# A nanobody against an Acidobacteriota DUF1844 protein

## The starting design

The starting design is a 120-residue nanobody (VHH) that lies across helices and loops of its target, a DUF1844 domain-containing protein from Acidobacteriota. All structures and binding effects described here are computed rather than measured.

Target sequence: MSDEQTNPQTSAEEAFEMPIPPPSFEFLTLSIKTQAEVHMGLLHFGEEKDRPAPDERLSRHTIDMLAMLQEKTKGNLTLEEQRLIDNSLTELRFRFVQVFSGSKSS

Starting nanobody: EVQLVESGGGLVQPGRSLTLSCAASGFTVSIYAMGWYRQAPGKQRELVAAIYGDATKYIDSVRGRFTISRDNAKNSIYLQMNSLRPEDTALYYCARLALGFSGKVLGAYWGQGTQVTVSS

Predicted structure:
Amino acid sequence: MSDEQTNPQTSAEEAFEMPIPPPSFEFLTLSIKTQAEVHMGLLHFGEEKDRPAPDERLSRHTIDMLAMLQEKTKGNLTLEEQRLIDNSLTELRFRFVQVFSGSKSS
Amino acid sequence: EVQLVESGGGLVQPGRSLTLSCAASGFTVSIYAMGWYRQAPGKQRELVAAIYGDATKYIDSVRGRFTISRDNAKNSIYLQMNSLRPEDTALYYCARLALGFSGKVLGAYWGQGTQVTVSS
């Protein structure tokens, strides 16, 4: 099978990109979820030692942005879309407590 | 809760084939960008192949030899590796890729890796 894709030069230090997907509620929701996961330190490139430190303020902010999207779209989603954003928020809120529950000392 | 378990690595002779498998749990593979990365001794982890929806991407050194695929029913991705070469020797990682709005990979959840060694 001949692949006609021309790959740009890619290295370990450069950002990898997929083609921009078509607009969808799923992509929007997952992009915001992804940003929250980054701020919670749940994602990294390379080795475990490269994992960024969690940022509680940005994590909470991003989760709250997704919650606002959930509220503003209430009644206007397909069942699959509703399930995705509901499950995403439930997971993010659970992870938030796991990541930050031990760091609340004064 | 996100777990990625790779399997299928091993020691093979040059020119042979292997199929790597990645079983995912805690999420649905079909709605995420997924990828295979590899890390050879003394080198940085590098992309090998990625899949998102119907789109696939490969690095040049594996194009035409490796094929990434997804089985939604088994919540798994695979890497079919044909015509293996000694330079394909590496620890191969399954990854759930986290995409920003531009399609840029912002990070990943990683598996533990499966070793592929291509040697005479």

Numbering runs sequentially along each chain and follows no antibody scheme.

The nanobody meets three neighbouring surfaces. CDR2 and part of CDR3 hold the target loop containing F16 and M18. CDR1 and CDR3 rest against the target's helical stretch from F27 to E37, where binder R96 forms a salt bridge with target E37. The end of CDR3 and nearby framework residues engage the target loop from L42 to E47.

Each round alters the best design so far, called the parent sequence, and is judged against it.

## Round 1: T56K

Binder T56, in CDR2, has no steady contact with the target. Changing it to lysine leaves the modelled interaction about as strong as before. Lysine finds no lasting partner either, which probably explains why its length and charge matter little. The parent sequence keeps threonine.

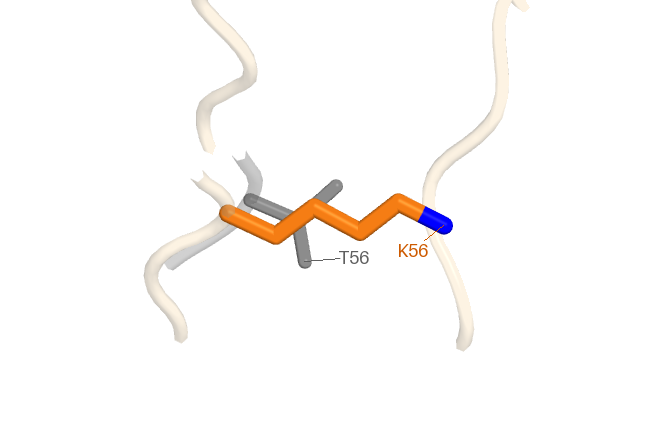
T56K, with the old side chain gray and the new one orange; target residues, blue in other close-ups, are too distant to be drawn. Each close-up shows one of several predicted models, with close polar atoms joined by dashes; the text counts only contacts that most of the models share.

## Round 2: T28S and L106M

In the binder, T28 of CDR1 makes no stable target contact, while L106 of CDR3 only grazes target T34, Q35, V38 and F45. They become serine and methionine, respectively. The predicted effect is positive, and both changes enter the parent sequence.

S28 stays out of contact, but M106 settles against target T34. Binder L99 gains contact with target F27 and a backbone hydrogen bond to T34, although hydrogen bonds to the backbone of target H44 are lost. Flexible methionine may fit the helix better than branched leucine, but the paired changes cannot be credited separately.

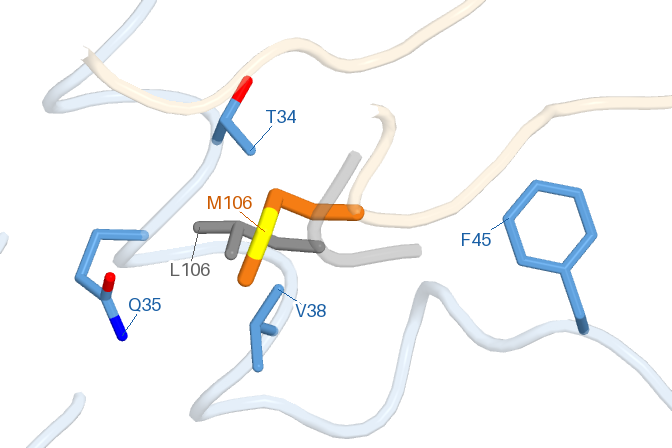
L106M beside target T34, Q35, V38 and F45.

## Round 3: Y52M and G100M

Methionine replaces both binder Y52, a CDR2 residue lying against target P21 and F27, and binder G100, a CDR3 residue skimming target F27, S31 and T34. The predicted effect is roughly neutral, and neither change is kept.

The nanobody shifts. M52 retains target P21 but loses F27, M100 reaches target F45, and binder R96 gains a salt bridge with target E91. Meanwhile, binder L99, V105 and M106 give up packing. The gains and losses plausibly cancel.

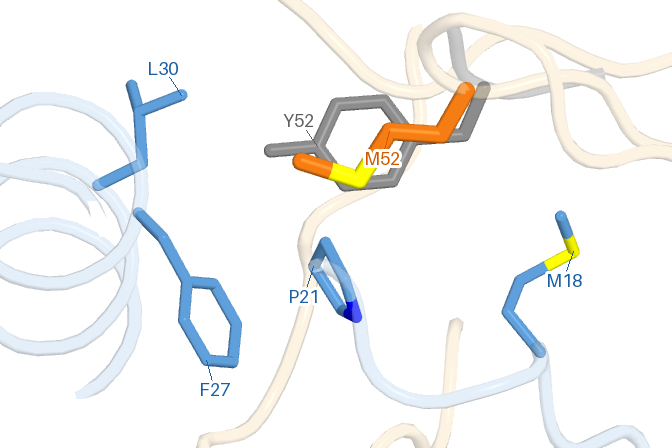
Y52M with target M18, P21, F27 and L30.

## Round 4: L99D

Binder L99, in CDR3, bridges target M18 and F27 and makes a backbone hydrogen bond to T34. With aspartate in its place, the modelled interaction gets much weaker, so leucine stays.

The variant cannot be placed reliably on the target, leaving no contacts to interpret. A likely cause is the cost of stripping water from a carboxylate and setting it between nonpolar side chains.

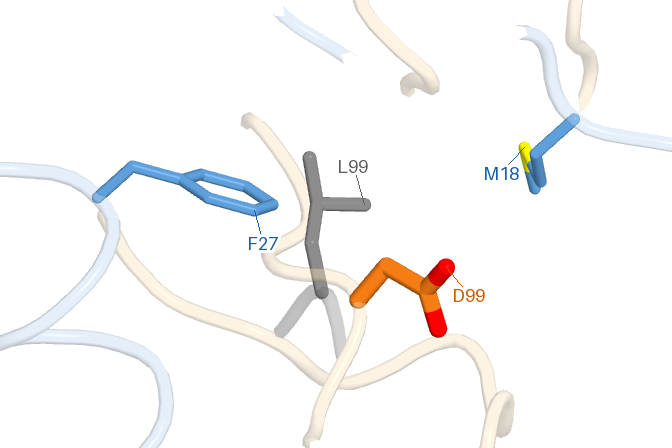
L99D with target M18 and F27.

## Round 5: L99N and S102K

Asparagine replaces binder L99, the partner of target M18 and F27. Lysine replaces S102, also in CDR3, which brushes target E17, M18 and I20. The predicted effect is strongly negative, and the pair is discarded.

Again no dependable binding arrangement emerges. Together with the aspartate result, this suggests that even an uncharged polar group suits position 99 poorly, although K102 may share responsibility.

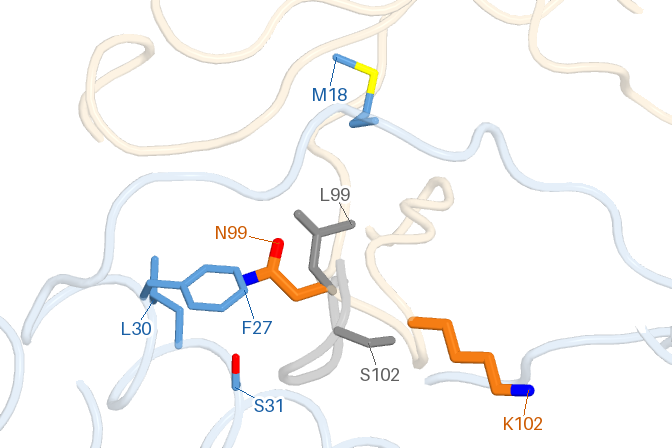
L99N and S102K with target M18, F27, L30 and S31.

## Round 6: K104F

Binder K104, in CDR3, makes only glancing contact with target F16 and E17. Substituting phenylalanine weakens the modelled interaction, and lysine is retained.

F104 lies against target E17, but the backbone hydrogen bond between binder G103 and target M18 disappears, as does the packing of binder V105 against target F16. An aromatic ring may be a poorer neighbour for glutamate than lysine is, and it appears to disturb the pairing of the two loops.

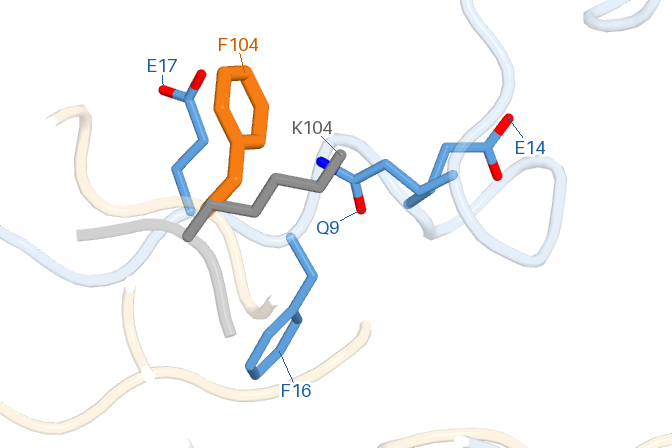
K104F near target Q9, E14, F16 and E17.

## Round 7: V105Y

Binder V105, in CDR3, touches target F16 and F45, which belong to different loops. The change to tyrosine has a negative predicted effect and is not carried forward.

The nanobody repositions. Y105 contacts target F16 and M18 and forms a backbone hydrogen bond with F16, but it leaves F45, and binder L99 loses target M18. The larger ring seems to fit only by displacing useful contacts.

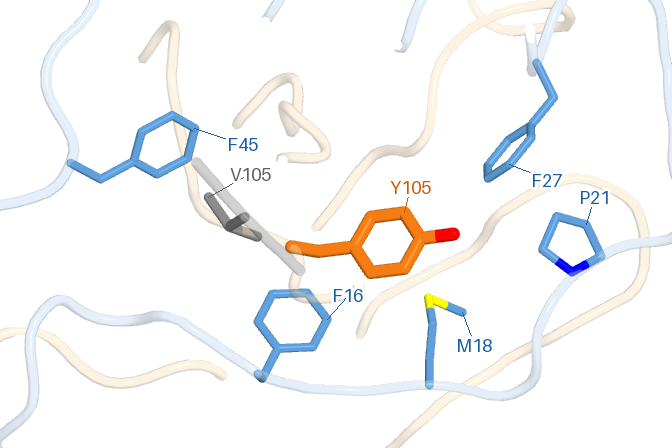
V105Y among target F16, M18, P21, F27 and F45.

## Round 8: M106Q

Binder M106 rests on target T34. When it becomes glutamine, which is similar in length but polar, the modelled interaction gets weaker. Methionine remains in the parent sequence.

Q106 still meets target T34, so the contacts do not explain the difference. One possibility is that a partly buried amide loses favourable interactions with water that a thioether has less need of.

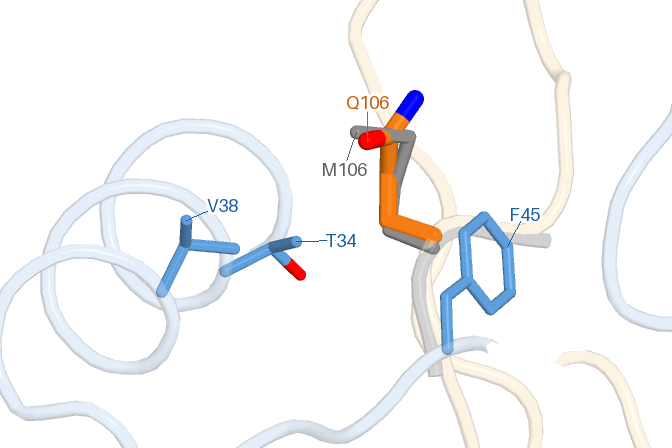
M106Q with target T34, V38 and F45.

## Round 9: V105W

Tryptophan takes the place of binder V105 between target F16 and F45. The modelled interaction becomes far weaker, and valine stays.

No trustworthy placement is found for this variant. Read alongside the tyrosine result, the outcome suggests a space that admits a compact side chain and copes increasingly badly with larger rings.

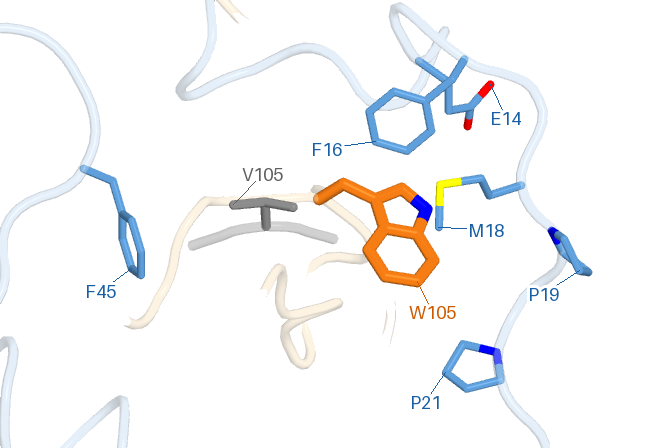
V105W with surrounding target residues, including F16, M18 and F45.

## Round 10: L99F

Binder L99, which spans target M18 and F27, becomes phenylalanine. The predicted effect is negative, leaving the parent sequence as it is.

F99 keeps target M18 but loses F27 and the backbone hydrogen bond to T34. Binder G103 also loses its bond to target M18, while binder A108 regains one to target H44. Hydrophobicity alone appears insufficient here, and leucine's shape probably matters too.

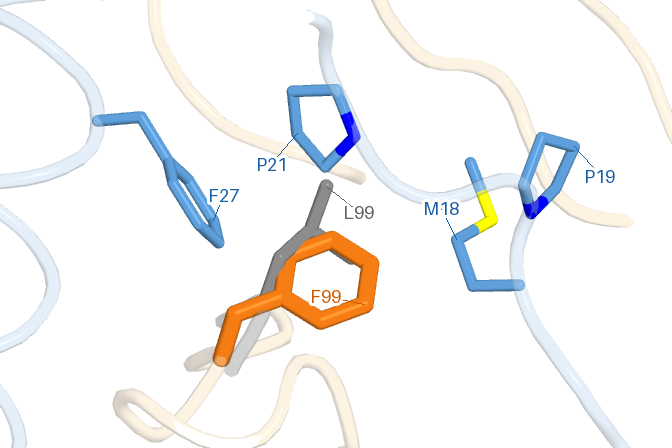
L99F beside target M18, P19, P21 and F27.

## Round 11: A98V

The methyl group of binder A98, in CDR3, sits against target T34 and L43. Enlarging the residue to valine makes the modelled interaction weaker, and the change is dropped.

V98 contacts target T34 and F45 as the nanobody shifts. Hydrogen bonds from binder Y32 to target K33 and from binder L99 to target T34 are lost. Branching so near the backbone may push CDR3 out of its seat.

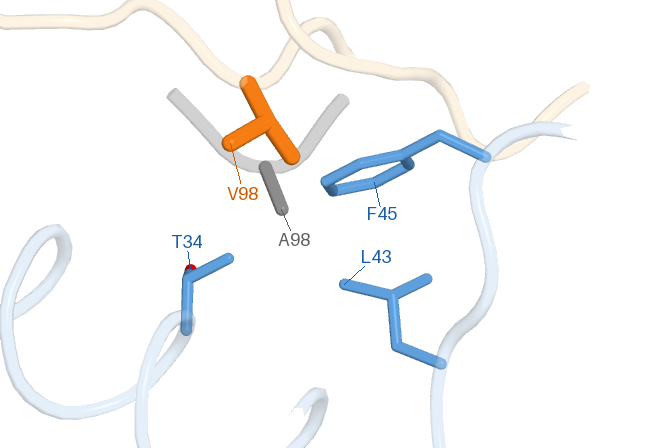
A98V with target T34, L43 and F45.

## Round 12: Y52M and G100Y

Binder Y52, in contact with target P21 and F27, becomes methionine. Binder G100, at the fringe of target F27, S31 and T34, becomes tyrosine. Together they have a negative predicted effect, and neither is adopted.

M52 touches target M18 and P21, and Y100 reaches target T34, Q35 and F45. Binder R96 trades its salt bridge with target E37 for one with E91, and binder L99 loses target M18. This variant differs from that of round 3 only at position 100, suggesting that, alongside M52, a rigid ring is harder to accommodate there than a flexible chain.

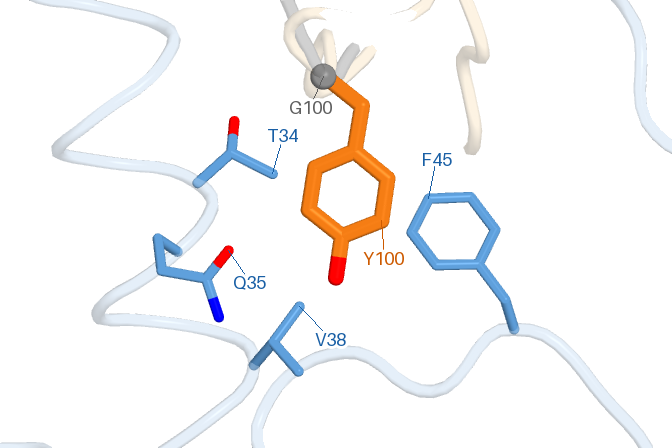
G100Y with target T34, Q35, V38 and F45.

## Round 13: A55V

Binder A55, in CDR2, scarcely reaches target M18. With valine here, the modelled interaction gets stronger, and V55 joins the parent sequence.

Valine nestles against target M18 and P19. Binder A50 and K57 gain contact with target M18 and E17, respectively, and binder I31 reaches target L84. The added methyl groups probably fill space beside the target loop that alanine leaves empty.

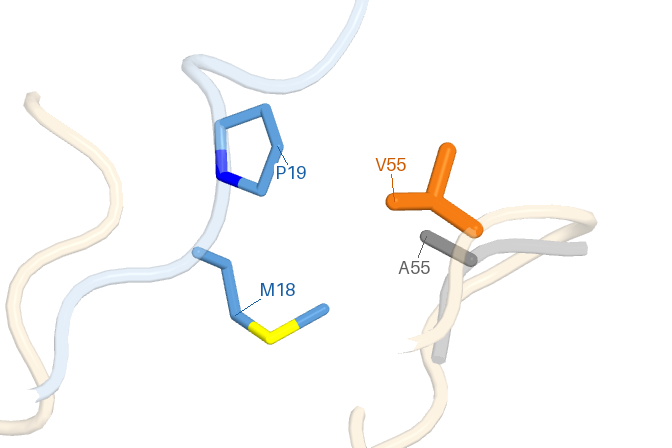
A55V beside target M18 and P19.

## Round 14: V55M and G100Q

Methionine replaces binder V55 at target M18 and P19, while glutamine replaces binder G100, which lightly touches target F27, S31 and T34. The predicted effect is negative, so V55 and G100 remain.

M55 extends along target P19, P21 and P22 but leaves M18, and Q100 only grazes target F27. Binder A98 loses target L43, and binder L99 loses its bond to target T34. Methionine may overshoot the space that valine fills, or glutamine may unsettle CDR3; this round cannot distinguish the two.

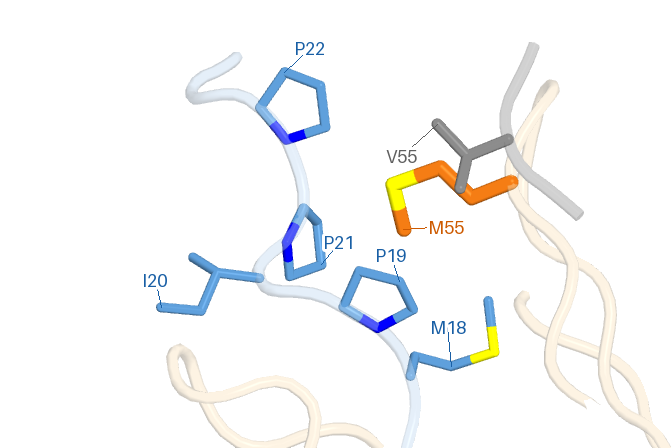
V55M along target M18, P19, I20, P21 and P22.

## Round 15: Y32E

Binder Y32, in CDR1, leans on target L30 and hydrogen-bonds to K33. Glutamate at this position gives a weaker modelled interaction and is not kept.

E32 forms a salt bridge with target K33 but no longer covers L30, and binder W110 loses contact with target F45. An ion pair that competes with water probably cannot repay the loss of the ring's packing.

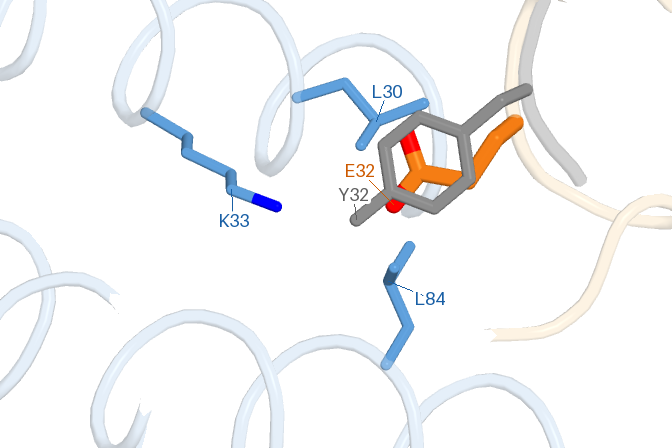
Y32E with target L30, K33 and L84.

## Round 16: L99Y

Tyrosine replaces binder L99, which contacts target M18 and F27 and bonds through its backbone to T34. The modelled interaction weakens, and the parent sequence retains leucine.

Y99 keeps target M18 and F27, adds P21, and hydrogen-bonds to the backbone of M18 and P19. However, the T34 bond goes, and binder I31 and I59 lose target L84 and F16, respectively. The richer local contacts do not explain the outcome. As with phenylalanine, fitting a ring may carry a cost elsewhere.

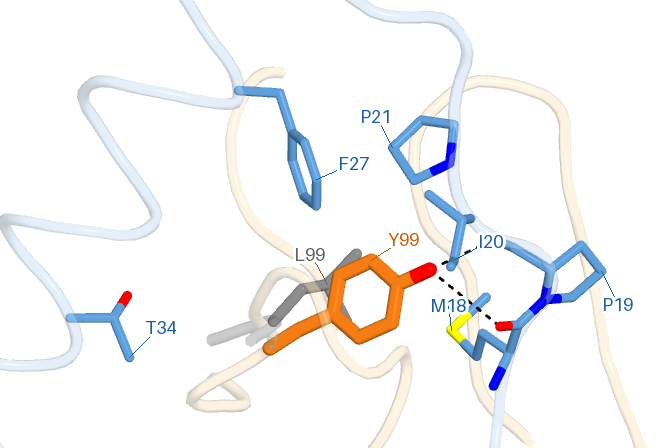
L99Y among target M18, P19, I20, P21, F27 and T34.

## Round 17: A98G

Changing binder A98 to glycine removes the methyl group that meets target T34 and L43. The predicted effect is positive, and the change is carried forward.

G98 only skims those residues, and binder L99 loses its bond to target T34. In exchange, binder R45 lies against target G46 and hydrogen-bonds to its backbone, while binder A108 regains its backbone bond with target H44. Less bulk or greater backbone freedom may let the nanobody settle onto this loop, a reading that also fits the weaker prediction for valine.

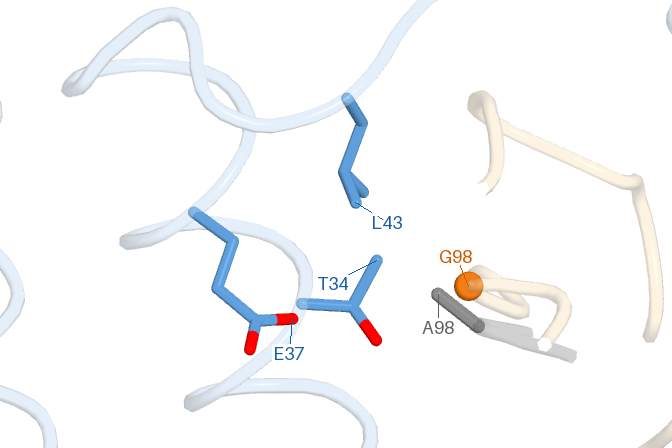
A98G with target T34, E37 and L43.

## The resulting design: T28S, A55V, A98G and L106M

The best design overall comes from round 17. Its modelled interaction is far stronger than that of the starting design, and its interface is predicted with confidence.

Final nanobody: EVQLVESGGGLVQPGRSLTLSCAASGFSVSIYAMGWYRQAPGKQRELVAAIYGDVTKYIDSVRGRFTISRDNAKNSIYLQMNSLRPEDTALYYCARLGLGFSGKVMGAYWGQGTQVTVSS

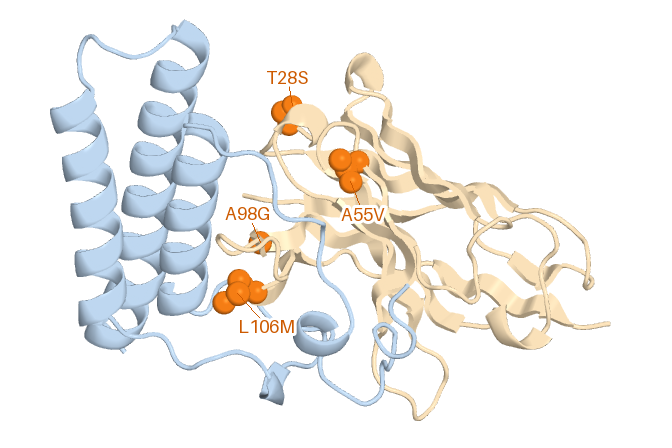
The whole final complex, with the target pale blue, the binder pale orange and side chains that differ from the start shown as orange spheres.

## What this target wants from a binder

The predictions favour closely fitted nonpolar side chains around target F16, M18 and F27. Binder L99 links M18 to F27 and is preferred to every replacement tried. Binder L47, A50, K57 and I59 surround target F16, Y52 covers target P21 and F27, and a compact valine at 55 meets target M18 and P19.

Along the target helix, the favoured design has tyrosine at binder position 32 for both packing and hydrogen bonding, F101 against target L28 and S31, and methionine rather than glutamine at 106. Binder R96 and Y109 supply polar partners for target E37. Hydrogen bonds to the target backbone secure both loops: binder K57 and G103 hold E17 and M18, while binder R45, A108 and W110 hold G46 and H44.

Within CDR3, the predictions prefer glycine at 98, lysine over phenylalanine at 104, and valine over large rings at 105, even though V105 is not a steady contact in the final model. No variant that enlarges G100 improves on its parent sequence, though each includes a second change. The main things to avoid are small polar or acidic residues at 99, aromatic bulk at 99 or 105, and a salt bridge at 32 that comes at the expense of packing.